User: The target is a zinicin-like metallopeptidase from Bacillota: MAKPTFDEFAAMLDQAVDSIPPHFLRDLTGGFNLQQNKKCEDDYYILGEYIEDSMLGCFIVFYYGSFVALLEDESVDCWKAEIIDTVLHEIQHHLESLAGQEDLAKREIEELAKALKS

The starting design is an 89-residue minibinder: NISSHHYKREVDGLEPVINVKISFLFVFYRGPDGEPEYKLVRLSGEEFQEFVEFIKEFRKEFKALSKKERAELFSKLAVKFLRRKGFIQ

The predicted pose of the binder on its target:
């Protein structure tokens, strides 16, 4: 299968984000943001980042090019799974920041992941 | 052999948003009937840059506030911007 285009990726990301219960997104003031470029550090592709900014507050950035580099011609279902996993991972950072407790945030995200897969 | 990598970082500035092509903003507001509402708003990169420039007009106000007060101000400004642009009522 041909890899998703940037616009197709954006549509999949839109659907993934829309599936998240709103209470998980409390105080995520800068929302979710999509860049076309790839981002690398050492031997890793950076799929997403959780960022705290003095004005925009807390927000998440996704890098389409990094998904391309990691997934290439994998199935659409594989792309969707990676997108939701990345979304949940970055929301976990947000919950850790809000709660100040990493274990609680992880458990909440694990429960959400189960709910979304059903 | 490249694996996904996710991390938290704190930045002071707007470097990560310069190349944004699409933004999904969540806004929690009171609708015309006074009921709490939630909306996911999709902005183009250009619309998002307009939003960022609007927020920058209040840089002095943000600087004087605590973290919690900044979130409250941001939410009020986001609602104002989105209403002005017609994304919410």
């Amino acid at each position: 299968m041909a890899k998703p285009t940037f616009d197709e990726f954006a549509a999949m990301l839109d659907q993934a984000v829309d599936s998240i219960p709103p209470h998980f997104l409390r105080d995520l003031t800068g929302g979710f943001n999509l860049q076309q470029n790839k981002k690398c550090e050492d031997d890793y592709y950076i799929l997403g980042e959780y960022i705290e900014d003095s004005m925009l507050g807390c927000f998440i950035v996704f890098y389409y090019g990094s998904f391309v580099a990691l997934l290439e011609d994998e199935s659409v279902d594989c792309w969707k799974a990676e997108i939701i996993d990345t979304v949940l991972h970055e929301i976990q950072h947000h919950l850790e920041s809000l709660a100040g407790q990493e274990d609680l945030a992880k458990r909440e995200i694990e429960e959400l992941a189960k709910a979304l897969k059903s | 052999n490249i694996s996904s990598h996710h991390y938290k970082r704190e930045v002071d500035g707007l470097e990560p948003v310069i190349n944004v092509k699409i933004s999904f903003l969540f806004v929690f507001y009171r609708g015309p009937d006074g009921e709490p509402e939630y909306k996911l708003v999709r902005l183009s990169g250009e619309e998002f840059q307009e939003f960022v420039e609007f927020i920058k007009e209040f840089r002095k106000e943000f600087k004087a506030l605590s973290k919690k007060e900044r979130a409250e101000l941001f939410s009020k400004l986001a609602v104002k911007f989105l209403r002005r642009k017609g994304f919410i009522q």

How does it sit on the target?

Model: Its second strand pairs with the backbone of target Phe32 and Leu34, laying binder Phe24 against target Leu13 and Asp14. Its first strand runs beside target Glu49 to Glu52, while a loop and both helices gather around target Met55 and Leu56. All structures and binding outcomes here are computer predictions, not measurements.

User: What about histidine 6 to leucine with phenylalanine 74 to leucine in the binder?

Model: His6 touches target His89 and hydrogen-bonds to Glu90; Phe74, in the second helix, meets target Thr29 and Leu56. Predicted binding is improved, making this the running best. Leu6 meets target Tyr50 and His93, and Leu74 adds target Met55. The leucines may fit better, though neither edit can be credited alone.

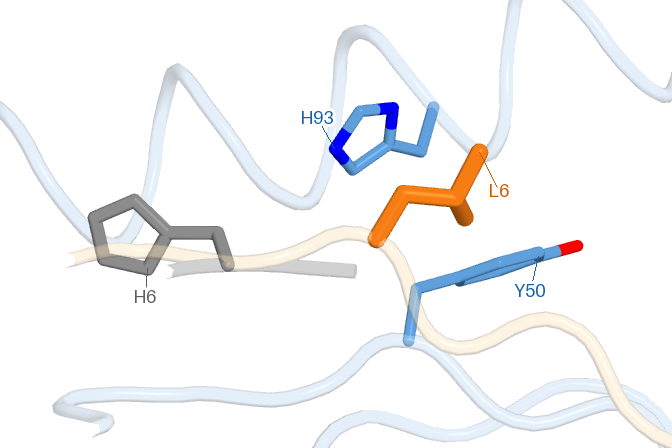
Histidine 6 to leucine, overlaid, with the old side chain gray, the new one orange, and target Tyr50 and His93 blue. Dashes in these pictures mark polar contacts in a single prediction; the text goes by what most predictions agree on, which may be fewer bonds.

User: And proline 16 to aspartate?

Model: This loop proline rests on target Ile51, and its backbone hydrogen-bonds to target Gln35. The edit reduces predicted binding. Aspartate keeps both contacts, so they don't explain the loss.

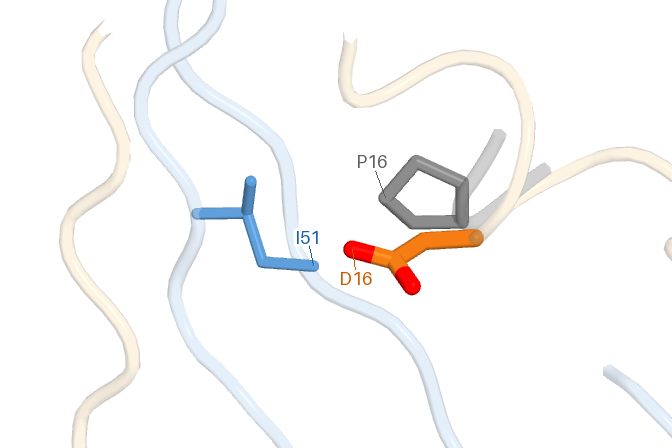
Proline 16 to aspartate, beside target Ile51.

User: What does asparagine 19 to glutamate do?

Model: Asn19, in the same loop, lies against target Gln35. Predicted binding is reduced. Glutamate still touches Gln35, but binder Phe26 shifts and loses a backbone hydrogen bond to target Thr29, so the cost may be indirect.

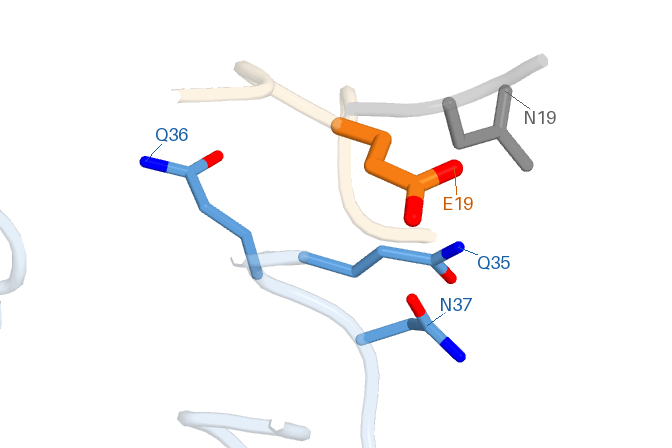
Asparagine 19 to glutamate, overlaid near target Gln35, Gln36 and Asn37.

User: How about proline 16 to leucine?

Model: This replaces the ring lying on target Ile51 near Gln35. Predicted binding is greatly reduced, and no reliable bound arrangement emerges. The loop may have trouble accommodating a larger hydrophobic side chain.

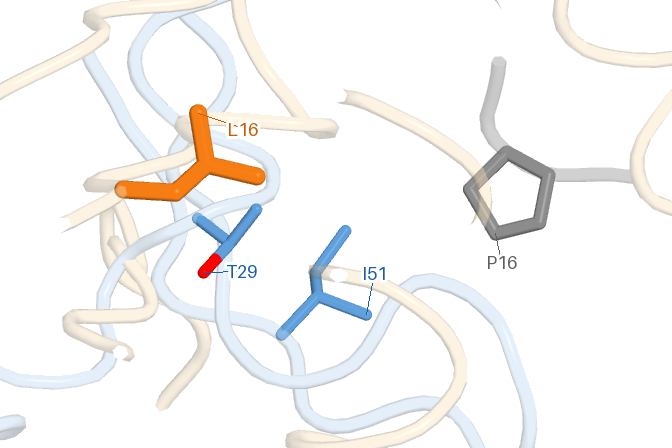
Proline 16 to leucine, placed on the earlier pose near target Thr29 and Ile51.

User: Phenylalanine 62 to leucine?

Model: Phe62, in the first helix, presses against target Met55. Predicted binding improves, and this design becomes the running best. Leucine keeps that contact, while binder Lys56 reaches target Met55 and binder Lys63 and Arg70 reach target Ser54. A smaller side chain probably lets the helices settle closer to this target loop.

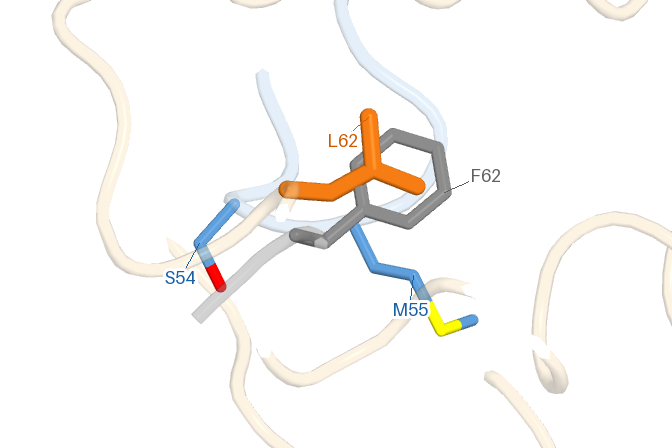
Phenylalanine 62 to leucine, with target Ser54 and Met55.

User: What about proline 16 to valine with phenylalanine 24 to methionine?

Model: Pro16 meets target Gln35 and Ile51; Phe24 touches target Asp14 and Leu34 and pairs with the backbone of Phe32. Together the edits sharply reduce predicted binding, leaving no trustworthy pose. A disturbed loop, the missing aromatic ring, or both could be responsible.

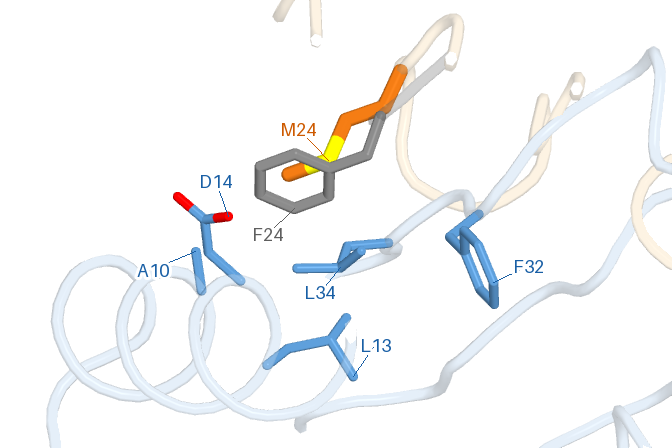
Phenylalanine 24 to methionine, placed on the earlier pose among target Leu13, Asp14, Phe32 and Leu34.

User: And isoleucine 22 to methionine with arginine 70 to glutamine?

Model: Ile22, in the second strand, sits against target Phe6 and Leu34; Arg70, in the second helix, leans on target Ser54 and hydrogen-bonds to its backbone. Predicted binding is reduced. Both positions keep their hydrogen bonds, but Met22 shifts to target Ala10 and Gln70 loses the packing against target Ser54. Either change in fit could matter.

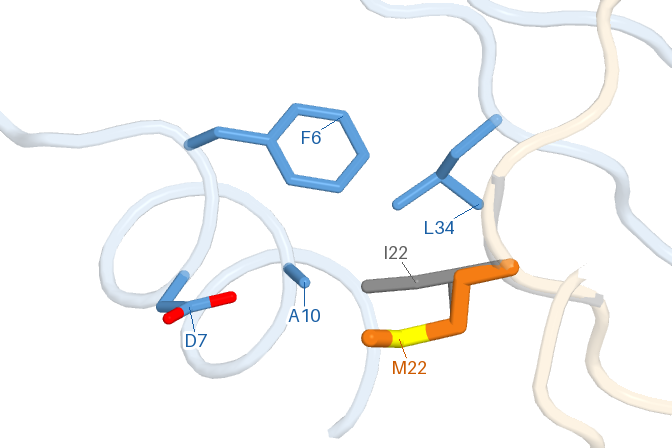
Isoleucine 22 to methionine, near target Phe6, Ala10 and Leu34.

User: Histidine 5 to leucine with leucine 74 to isoleucine?

Model: His5, in the first strand, only grazes target Glu41, Glu49 and Tyr50, while Leu74 rests on target Thr29 and Leu56. Predicted binding is essentially unchanged, so neither edit is kept. Leu5 finds target Tyr44 and Ile74 retains both partners, suggesting that a similar aliphatic side chain can serve at 74.

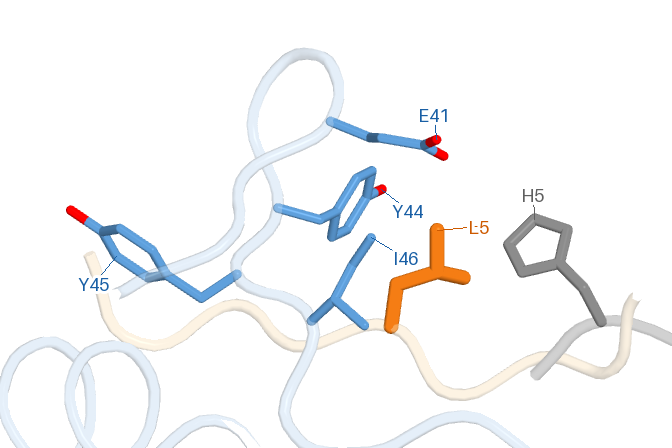
Histidine 5 to leucine, overlaid near target Glu41, Tyr44 and Ile46.

User: What happens with leucine 74 to aspartate?

Model: The leucine covers target Thr29 and Leu56. Predicted binding is greatly reduced. Aspartate holds only Thr29, and binder Arg70 loses its hydrogen bond to target Ser54. A short, charged group is probably costly to shield from water against this largely nonpolar patch.

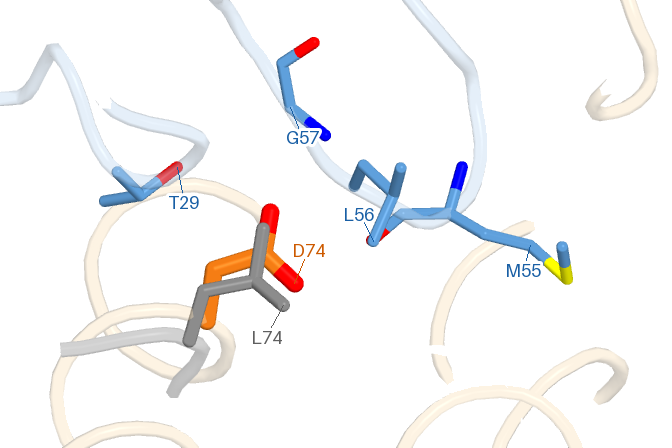
Leucine 74 to aspartate, facing target Thr29, Met55 and Leu56.

User: Serine 4 to proline?

Model: Ser4, in the opening loop, touches target His89 and hydrogen-bonds to Glu90. Predicted binding stays about level, and serine remains. Proline merely brushes target Leu47, so the lost hydrogen bond seems to contribute little.

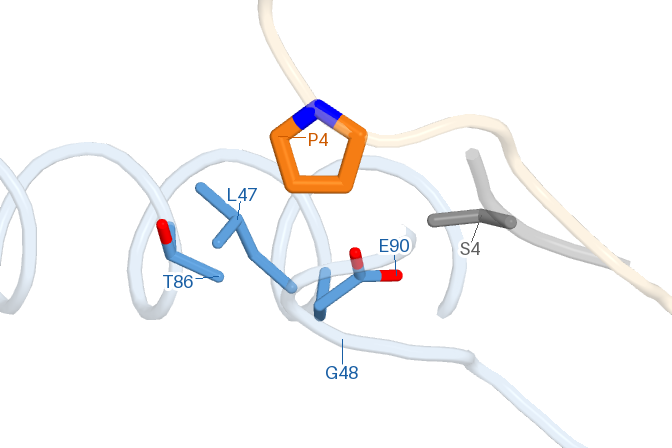
Serine 4 to proline, overlaid near target Leu47 and Glu90.

User: Does lysine 63 to glutamate matter?

Model: Lys63, in the first helix, lies against target Ser54. Predicted binding is about unchanged, and the edit is not carried forward. Glutamate makes the same contact, which apparently doesn't depend on the sign of the charge.

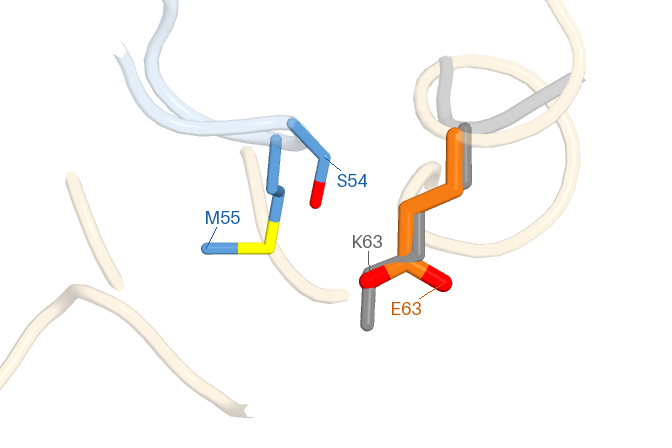
Lysine 63 to glutamate, beside target Ser54 and Met55.

User: How about lysine 8 to arginine with serine 23 to methionine?

Model: Lys8, in the first strand, skims target Glu52; Ser23, in the second, hydrogen-bonds to target Asn33. The pair brings a large reduction in predicted binding. Arg8 pairs with the backbone of target Tyr50, while Met23 gives up the hydrogen bond and touches target Gly30. Losing the small polar serine may be the cause, but the edits aren't separated.

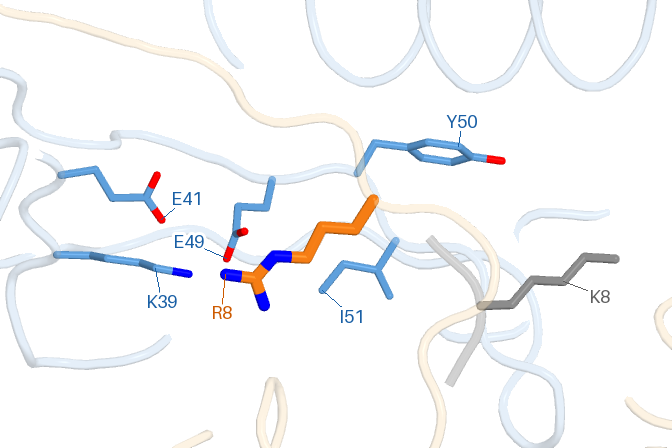
Lysine 8 to arginine, overlaid near target Lys39, Glu49 and Tyr50.

User: And the binder's leucine 25 to aspartate?

Model: This second-strand leucine lies over target Gly30. Predicted binding is severely reduced, with no dependable pose to inspect. Glycine leaves the backbone exposed for a nonpolar side chain to cover, and a charge there plausibly disrupts strand pairing.

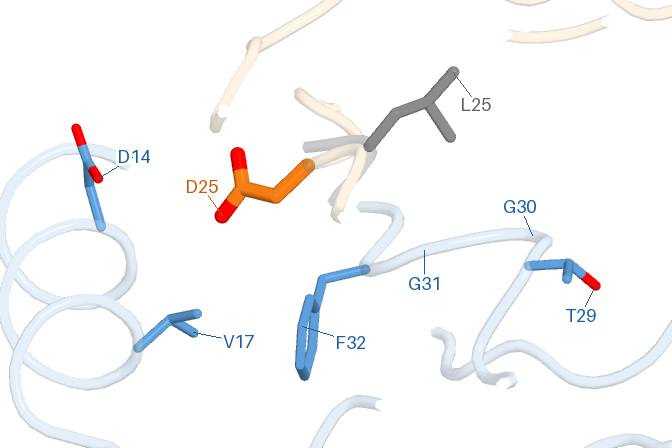
Leucine 25 to aspartate, placed on the earlier pose near target Gly30, Gly31 and Phe32.

User: Leucine 6 to alanine?

Model: In the running best, Leu6 touches target Tyr50 and Glu52. Predicted binding hardly changes, and leucine stays. Alanine makes only glancing contacts, including target Tyr50 and His93, so bulk seems unnecessary here. That hints, without proving it, that position 74 mattered more when the two leucines arrived together.

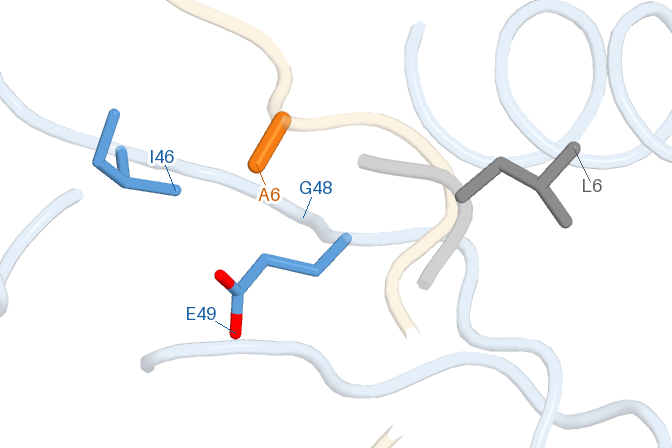
Leucine 6 to alanine, overlaid near target Ile46, Gly48 and Glu49.

User: What about leucine 74 to histidine?

Model: Leucine's partners are still target Thr29 and Leu56. Predicted binding is reduced. Histidine keeps both and adds hydrogen bonds to the backbone of target Met55 and Gly57, but these may not repay the cost of burying a polar ring.

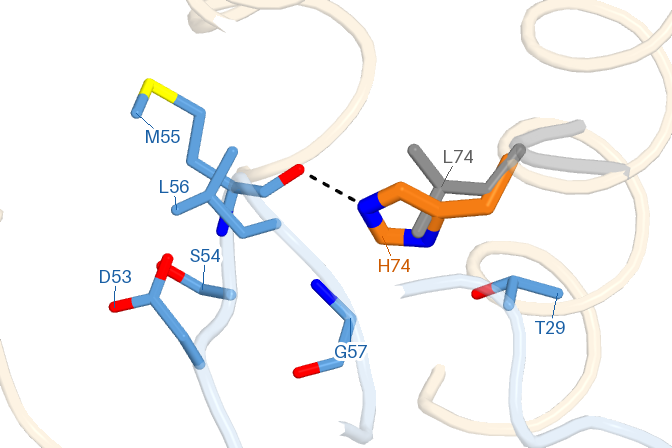
Leucine 74 to histidine, with target Thr29, Met55, Leu56 and Gly57.

User: Phenylalanine 26 to proline?

Model: Phe26, in the second strand, contacts target Pro22 and Leu25. Predicted binding is improved, giving a new running best. Proline nestles against target Leu25 and Leu28, while binder Phe28 gains target Leu25 and binder Phe24 trades target Leu34 for Leu13. Proline often disrupts strands, but here its compact ring may help its neighbors settle.

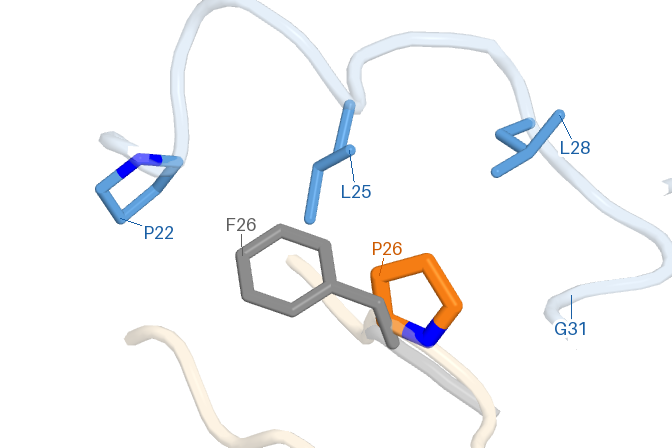
Phenylalanine 26 to proline, near target Pro22, Leu25 and Leu28.

User: What does proline 16 to aspartate do in this design?

Model: Pro16 still meets target Gln35 and Ile51. This time predicted binding is roughly unchanged, and proline is retained. Aspartate only grazes target Phe59. The same edit's effect seems to depend on the rest of the binder, though the contacts don't show why.

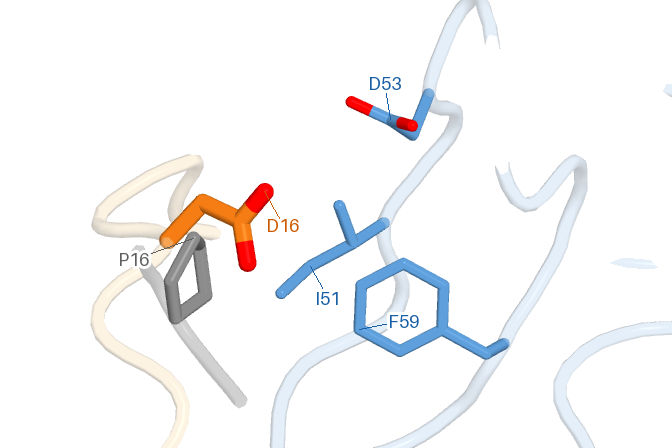
Proline 16 to aspartate, near target Ile51, Asp53 and Phe59.

User: And proline 16 to glutamate with asparagine 19 to aspartate?

Model: Both original residues contact target Gln35, and the proline also touches target Ile51. Predicted binding holds about steady, so the running best stands. Those contacts survive, and binder Gly13 gains a backbone hydrogen bond to target Asp53, perhaps offsetting repulsion between binder Glu16 and target Glu49.

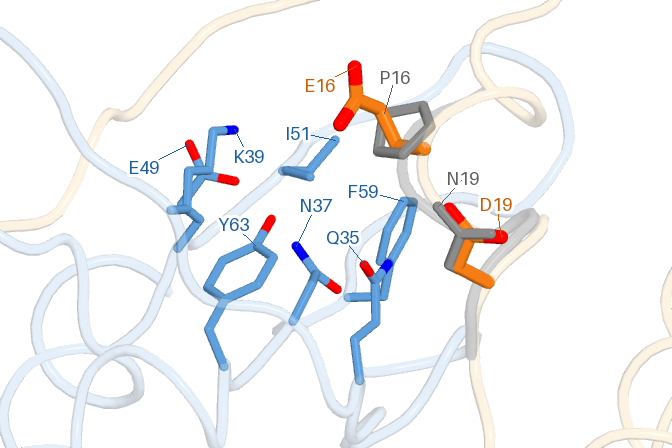
Proline 16 to glutamate and asparagine 19 to aspartate, near target Gln35, Glu49 and Ile51.

User: Which design is best overall?

Model: The one combining histidine 6 to leucine, phenylalanine 26 to proline, phenylalanine 62 to leucine and phenylalanine 74 to leucine. Its predicted binding is greatly improved over the start, and its interface is modelled with confidence.

Its sequence is: NISSHLYKREVDGLEPVINVKISFLPVFYRGPDGEPEYKLVRLSGEEFQEFVEFIKEFRKELKALSKKERAELLSKLAVKFLRRKGFIQ

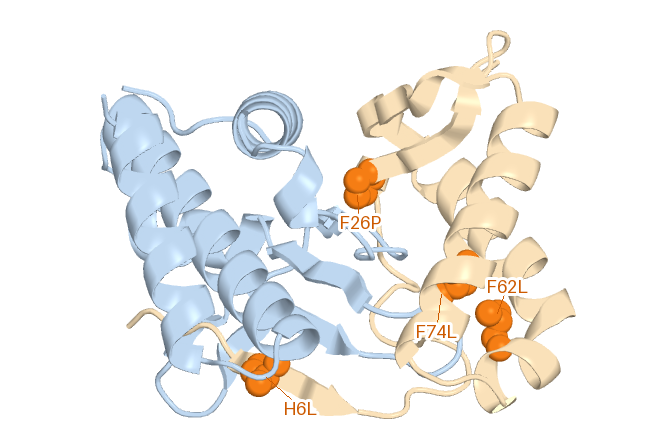
The final complex, with the target pale blue, the binder pale orange, and side chains that differ from the start as orange spheres.

User: So what does this target want from a binder?

Model: The predictions favor a strand paired with target Phe32 and Leu34, carrying a nonpolar side chain at binder position 25 and a compact proline at 26. Binder Ile22, Ser23 and Phe24 look worth keeping as branched, small polar and aromatic residues respectively, although each changes only alongside another edit. Around target Met55 and Leu56, the predictions favor medium-sized aliphatic side chains: leucine at binder position 62, and leucine or perhaps isoleucine at 74.

Binder positions 4, 6 and 63 tolerate the edits tried. In the loop, Pro16 and Asn19 are the safer choices, since acidic replacements are neutral at best. The predictions argue against aspartate at 25 or 74, leucine at 16, and histidine at 74, even with its extra hydrogen bonds.